Client: The target is a DUF3168 domain-containing protein from Bacillota: MNVRERLIAALAPMGLEVRLQGSIAENEPLPESFLTYFIVDSPDGNSYEDGPLVSYIRIQLVLYSTKMSFLNSLPQQIFVACRNAGFIRDSRGRDLGYEGDHYGWSMNFITTERNF

The starting nanobody, numbered sequentially along its chain, is: QVQLQESGGGLVQPGGSLRLSCAASGDISSIKQRGWYRQSPGKQRELVATISNDGTTNHVYSVKGRFTISRENAKNAWYLQMNSLKPEDTGVYYCHALKGRIRSSWGQGTQVTVSS

This is the structural model for those sequences.
Amino acid sequence: MNVRERLIAALAPMGLEVRLQGSIAENEPLPESFLTYFIVDSPDGNSYEDGPLVSYIRIQLVLYSTKMSFLNSLPQQIFVACRNAGFIRDSRGRDLGYEGDHYGWSMNFITTERNF
Amino acid sequence: QVQLQESGGGLVQPGGSLRLSCAASGDISSIKQRGWYRQSPGKQRELVATISNDGTTNHVYSVKGRFTISRENAKNAWYLQMNSLKPEDTGVYYCHALKGRIRSSWGQGTQVTVSS
Repeated sequence: MNVRERLIAALAPMGLEVRLQGSIAENEPLPESFLTYFIVDSPDGNSYEDGPLVSYIRIQLVLYSTKMSFLNSLPQQIFVACRNAGFIRDSRGRDLGYEGDHYGWSMNFITTERNF
Repeated sequence: QVQLQESGGGLVQPGGSLRLSCAASGDISSIKQRGWYRQSPGKQRELVATISNDGTTNHVYSVKGRFTISRENAKNAWYLQMNSLKPEDTGVYYCHALKGRIRSSWGQGTQVTVSS
């Protein structure tokens, strides 16, 4: 499985809609709670020959909800699910404030992908 | 609202070039970031390149050195110059305008086919 597929599979048990960051249309209805992701390659992995043997992959994950009470438990559940799938926390979660009716909470991760 | 229209897609041989154009109309001042995404057959839509309002560009690793995003403020337009095209670049290319962290406007897409 590639990193995107591994991430989506890890998050599937949460029962939340998972969308690519920036993919939601201007008039599209939003669920009460959902996740967005963004995956950025980082080519600073180790290398022996003609390129890195592994790539470090940074994941930006945001939990959006209309109910701030979901922030008491969902971030920890997401961390556990992602950790069990090989995603390591890159930073503490960050409060993003509201966009429209949804409060945003960001969670960043790093993982590796073998190049061969 | 913001309306986007792509042009410049087509069929090219491997190693060839195409230039995609995106024309924007409507509430242009609401746009926070401009970009291009693509969707290959059987895959999810993925980021290709972005350009910020200050002119800072970002390109995904797979297209660095081959693709260049640019912007023409006077025409409310941005472009994707695609050089050294490969069969794996085949897909539908969408221009994209981010209006916040959640909401975006999309064009209808233009087909790019790279085959011999």

Consultant: All structures and binding outcomes here are computed predictions, not laboratory measurements.

Client: Take the L98M/R101F variant: does predicted binding drop?

Consultant: No, it holds steady, so the starting design stays. In CDR3, Met98 grazes target Gln21 instead of Gly22. Phe101 loses arginine's salt bridge to target Glu99 and its contacts with Leu96 and Gly97, but keeps the backbone hydrogen bond to Glu99. Binder Arg103 gains a similar bond, perhaps compensating.

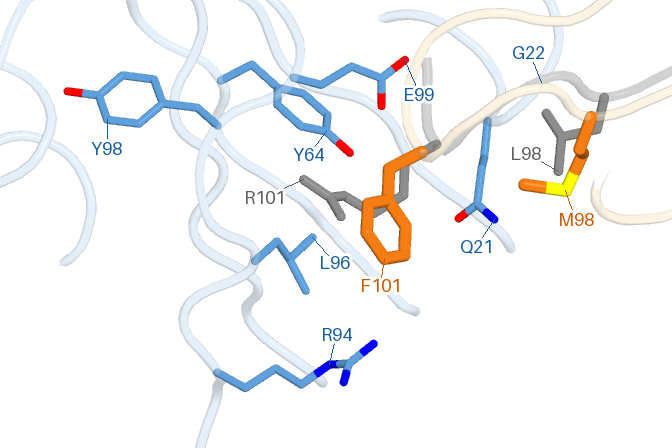
L98M/R101F, with old side chains gray, new ones orange, and target residues including Gln21, Leu96 and Glu99 blue. Throughout, dashed lines are the polar contacts of just the one model drawn; the text follows the consensus of the predictions, so the two can differ.

Client: Does R103P improve predicted binding?

Consultant: No, it makes it far worse, with no reliable bound position. Arg103 in CDR3 hydrogen-bonds to the target backbone at Ala25, Glu26 and Glu28 and lies against Leu30. Proline cannot donate those bonds and may also distort the loop.

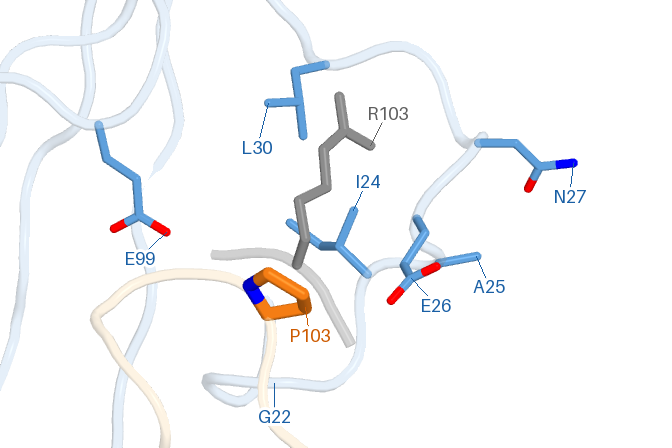
R103P beside target Ala25, Glu26 and Leu30.

Client: Could T50Q/L98M/G100S give the binder a tighter hold?

Consultant: Yes, a tighter hold is predicted, making this the best design so far. In CDR3, Ser100 hydrogen-bonds to target Glu99, which glycine only brushes. Gln50 in CDR2 just reaches target Phe38, while Met98 makes no lasting contact and binder Arg101 loses its salt bridge. A hydroxyl suits a carboxylate partner, but no mutation earns the credit alone.

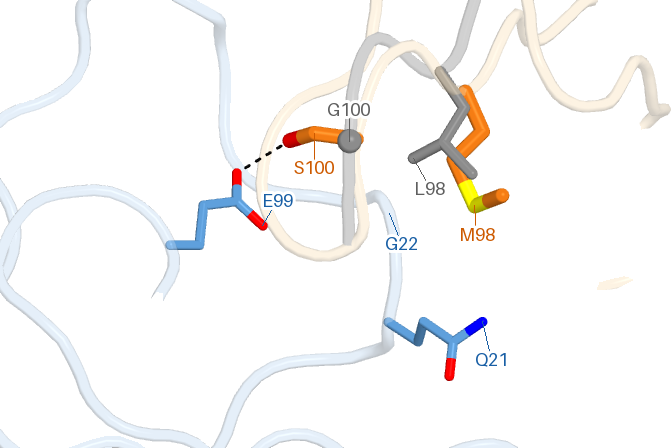
G100S and L98M near target Gln21, Gly22 and Glu99.

Client: Judge N58Q/H96N on that new background: does computed binding drop?

Consultant: No, it stays level, and neither mutation is kept. In CDR3, Asn96 gives up histidine's hydrogen bond to the backbone of target Gly22, while Gln58 in CDR2 gains a faint contact with target Val40. The histidine bond therefore seems dispensable here.

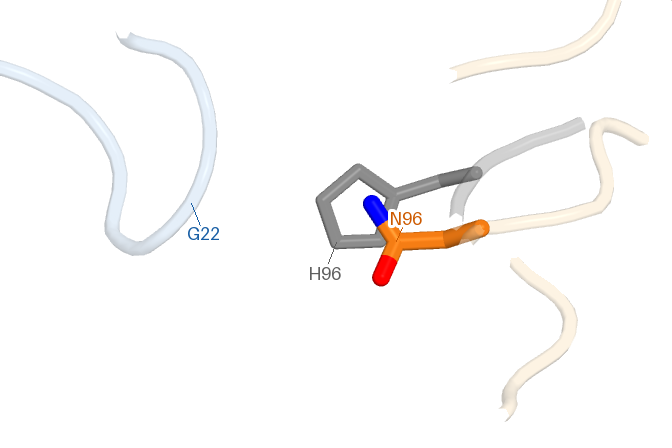
H96N next to target Gly22.

Client: Does H59Y/K99L improve binding?

Consultant: Yes, in the prediction, and both mutations carry forward. Leu99 in CDR3 still rests against target Glu26, without lysine's salt bridge, so that charge pair appears unnecessary. Position 59 in CDR2 has no stable target contact either way, and the contacts leave the gain unexplained.

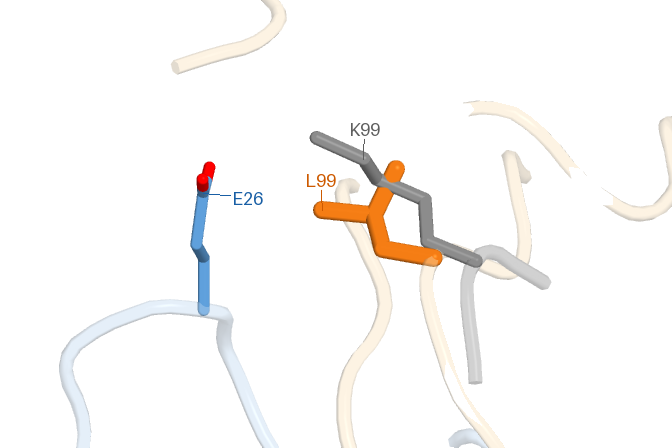
K99L beside target Glu26.

Client: Could R101T/R103S/S104V tighten the hold?

Consultant: No, the modelled hold is far looser, with no convincing complex. The change removes Arg101, which meets target Tyr64 and Leu96, and Arg103, which bonds to target Ala25 and Glu28. Valine also lacks the hydroxyl that links Ser104, also in CDR3, to target Gly22. Any of these losses could matter.

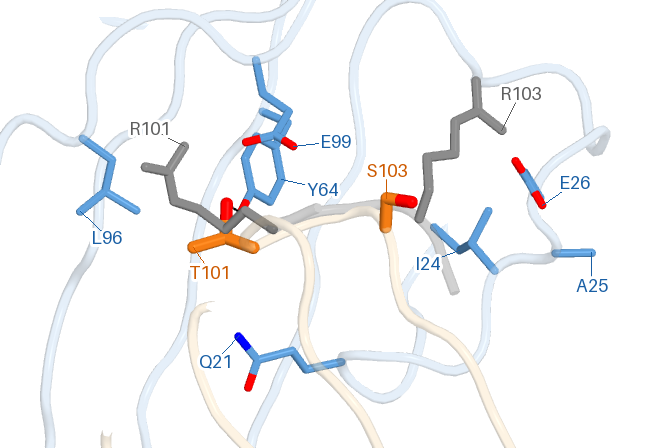
R101T and R103S among target Ala25, Glu26, Tyr64 and Leu96.

Client: Consider L99A/S100L/S104T: does predicted binding fall?

Consultant: Yes, steeply, and the binder cannot be placed reliably. Alanine offers target Glu26 less surface, and leucine cannot replace Ser100's hydrogen bond to target Glu99. Threonine adds a branch where the binder's backbone pairs with target Ile24 and Glu26. Their effects cannot be separated.

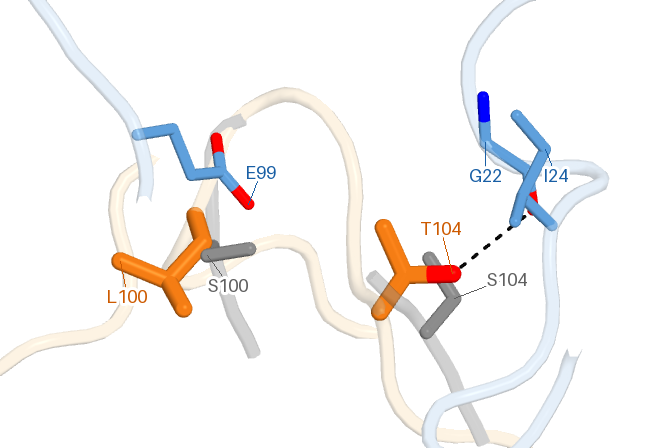
S100L and S104T near target Gly22, Ile24 and Glu99.

Client: Is S100F/S104R expected to improve binding?

Consultant: No, it comes out far worse, without a dependable bound structure. Two small serines that hydrogen-bond to target Glu99 and Gly22 become bulky residues, so crowding at either site is plausible.

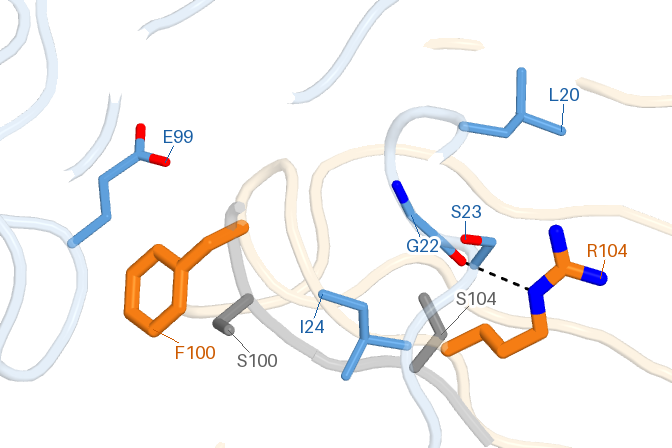
S100F/S104R with target Gly22, Ser23, Ile24 and Glu99.

Client: Could Q50T/L99K/S100G give a firmer grip?

Consultant: No, restoring these starting residues loosens the predicted grip. Salt bridges return from binder Lys99 to target Glu26 and from binder Arg101 to target Glu99. However, Ser100's hydrogen bond disappears, as does Ser104's backbone bond to target Glu26; position 50 has no steady contact either way. More salt bridges need not make a better interface.

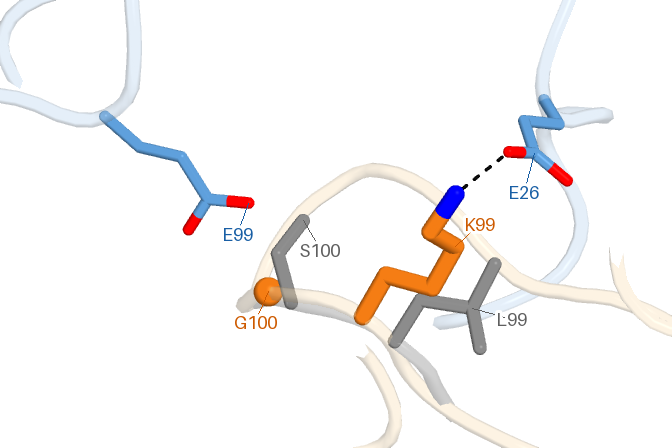
L99K and S100G by target Glu26 and Glu99.

Client: Judge the R101Q/R103T variant: does modelled binding drop?

Consultant: Yes, sharply, leaving no trustworthy complex. Both replacements are shorter and neutral, probably sacrificing Arg101's contact with target Tyr64 and Leu96 and Arg103's reach to target Ala25 and Glu28. The earlier variants make position 103 the likelier cause, though this pair cannot settle it.

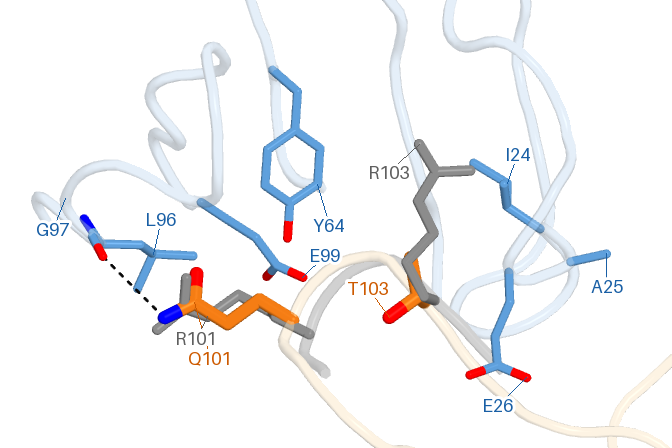
R101Q/R103T near target Ala25, Glu26, Tyr64 and Leu96.

Client: Does I102L improve binding?

Consultant: No, predicted binding worsens. Ile102 in CDR3 nestles among target Ile24, Leu30, Phe34, Tyr64 and Glu99, and leucine loses Ile24 and Leu30. Since the two side chains are similarly greasy, this largely hydrophobic pocket seems to select for shape.

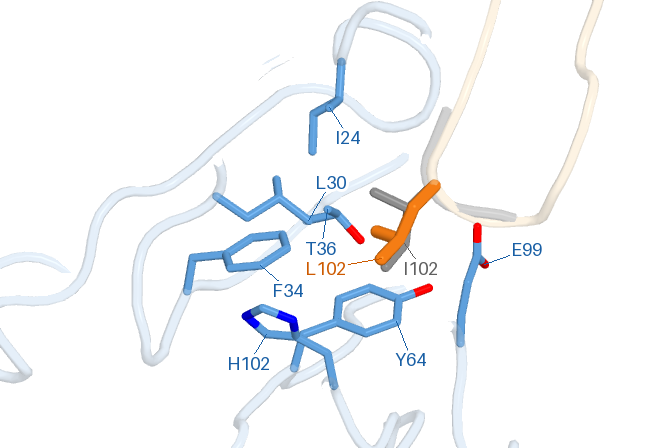
I102L amid target Ile24, Leu30, Phe34 and Tyr64.

Client: Could R103W strengthen the hold?

Consultant: No, a looser hold is expected. Tryptophan lies against target Ile24, Glu26 and Leu30 but loses arginine's bonds to the Ala25 and Glu28 backbone. Binder Arg101 and Ile102 also lose their backbone bonds to target Glu99, and framework Trp106 stops leaning on target Ser23. Bulk apparently cannot replace arginine's hydrogen bonding.

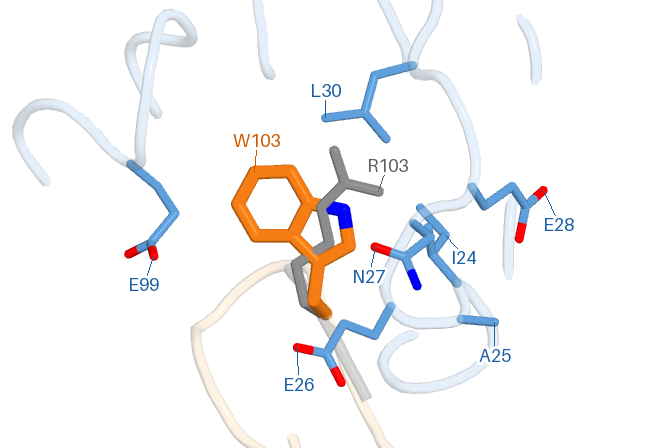
R103W against target Ile24, Ala25, Glu26, Glu28 and Leu30.

Client: With S100H/R101K, does computed binding drop?

Consultant: Yes, heavily, and no credible binding position emerges. Histidine may fit poorly where serine bonds to target Glu99, and lysine may not reproduce arginine's contact with target Tyr64 and Leu96. Keeping the positive charge is not enough in this pair.

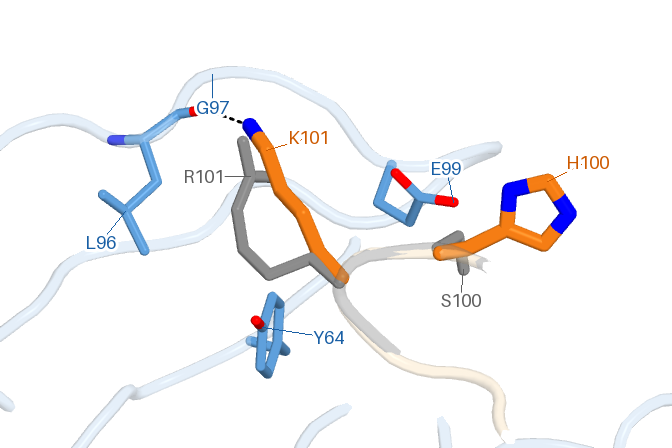
S100H/R101K beside target Tyr64, Leu96 and Glu99.

Client: Does S104P improve predicted binding?

Consultant: No, it is far worse, with no reliable docking. Binder Ser104 pairs backbone to backbone with target Ile24 and Glu26. Proline lacks the amide hydrogen and restricts the chain, which probably disrupts that pairing.

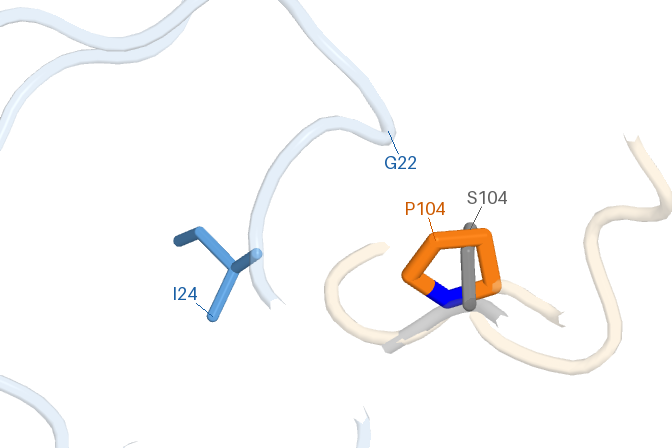
S104P next to target Gly22 and Ile24.

Client: Could L99G give a tighter hold?

Consultant: No, the predicted hold is much looser and the binder's placement uncertain. Glycine removes the side chain resting on target Glu26 and adds flexibility. Since lysine and leucine both serve here, a stretch of hydrocarbon may be what matters.

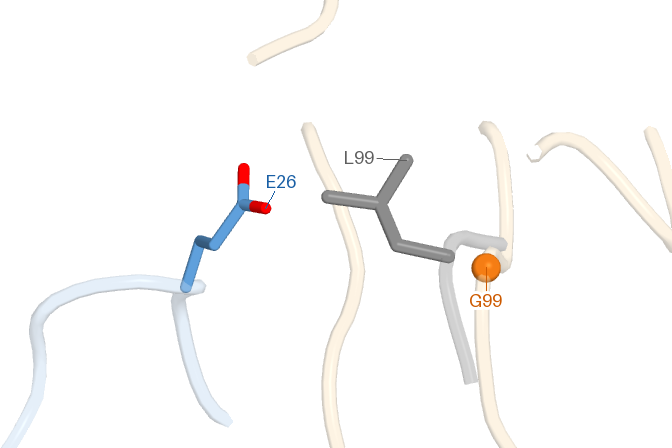
L99G beside target Glu26.

Client: Judge L99Y/S104P: is binding expected to drop?

Consultant: Yes, severely, with no well-defined complex. Tyrosine replaces the leucine against target Glu26, while proline again threatens the pairing with target Ile24. S104P already does such damage alone, so this says little about tyrosine.

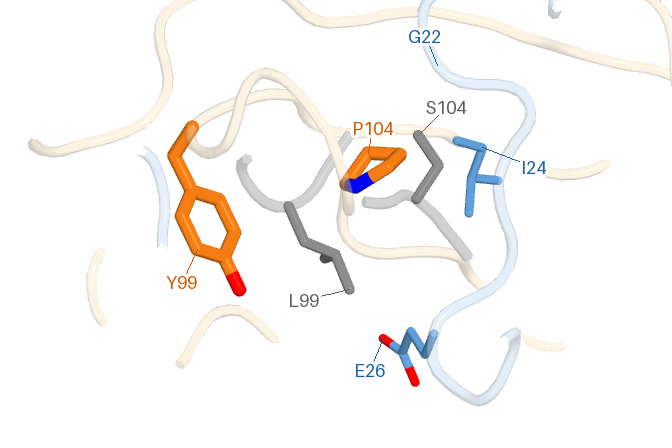
L99Y/S104P near target Gly22, Ile24 and Glu26.

Client: Does S104G improve binding?

Consultant: Yes, it is predicted to, and this becomes the best design so far. Serine bonds to target Gly22 through its hydroxyl and to Ile24 and Glu26 through its backbone; glycine pairs its backbone with Gly22 and Ile24. Binder Arg101 and Ile102 swap their backbone bonds to target Glu99 for bonds to Gly22 and Ser23. Binder Gln50 settles against target Phe38, while binder Trp106 loses a bond to Gly22. Removing the side chain may let CDR3 align more closely with this target loop.

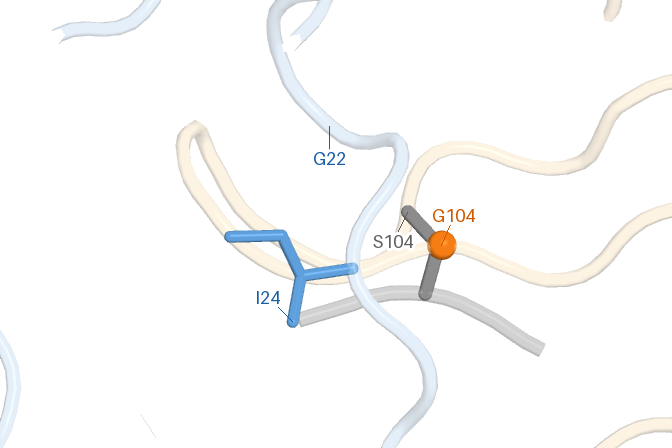
S104G alongside target Gly22 and Ile24.

Client: Could Q33I give the binder a tighter hold?

Consultant: Yes, the computed hold tightens, and the mutation is kept. Neither residue at this CDR1 position touches the target consistently, but binder Gln1 now meets target Glu26 and binder Met98 meets target Gln21. The effect may be indirect, and the contacts do not show how it arises.

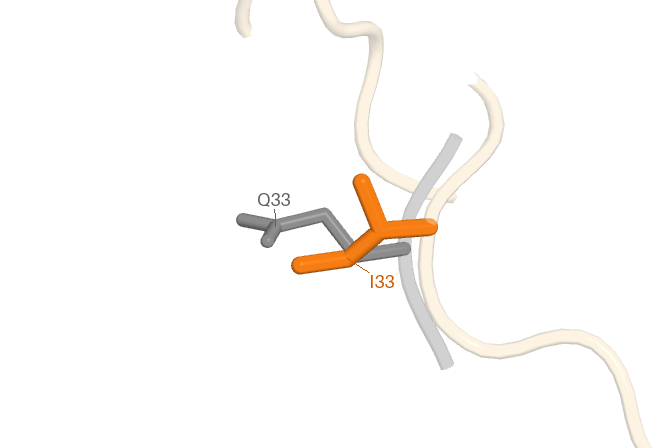
Q33I, with no target residue close enough to draw.

Client: Which design is best overall?

Consultant: The one carrying Q33I/T50Q/H59Y/L98M/K99L/G100S/S104G, which has a confidently modelled interface and far better predicted binding than the start: QVQLQESGGGLVQPGGSLRLSCAASGDISSIKIRGWYRQSPGKQRELVAQISNDGTTNYVYSVKGRFTISRENAKNAWYLQMNSLKPEDTGVYYCHAMLSRIRGSWGQGTQVTVSS

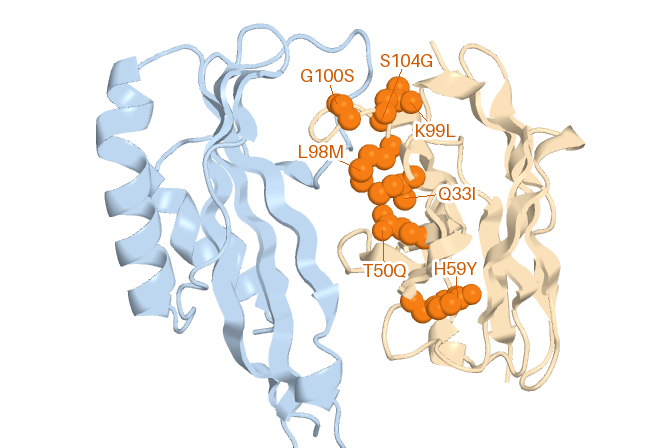
The final complex, with the target pale blue, the binder pale orange and mutated side chains as orange spheres.

Client: What does this target want from a binder?

Consultant: The predictions favor a CDR3 whose backbone pairs with the target loop from Gly22 to Ile24, with glycine preferred to serine at binder position 104. They favor Ile102 in the hydrophobic pocket and Arg103 donating hydrogen bonds to the backbone of target Ala25 and Glu28.

Binder Leu99 against target Glu26 and a small, polar Ser100 facing target Glu99 also fit, though both arrive with other mutations. Ile33 helps without direct contact, while binder positions 96 and 101 appear to allow some change. Framework Gln44, Leu47 and Trp106 add contacts with target Arg4, Phe38 and Ser23, respectively.

The predictions argue against proline at binder positions 103 or 104, tryptophan at 103, leucine at 102 and glycine at 99. Larger residues at 100 or 104 and short ones at 103 also look risky, though that evidence comes from combined mutations.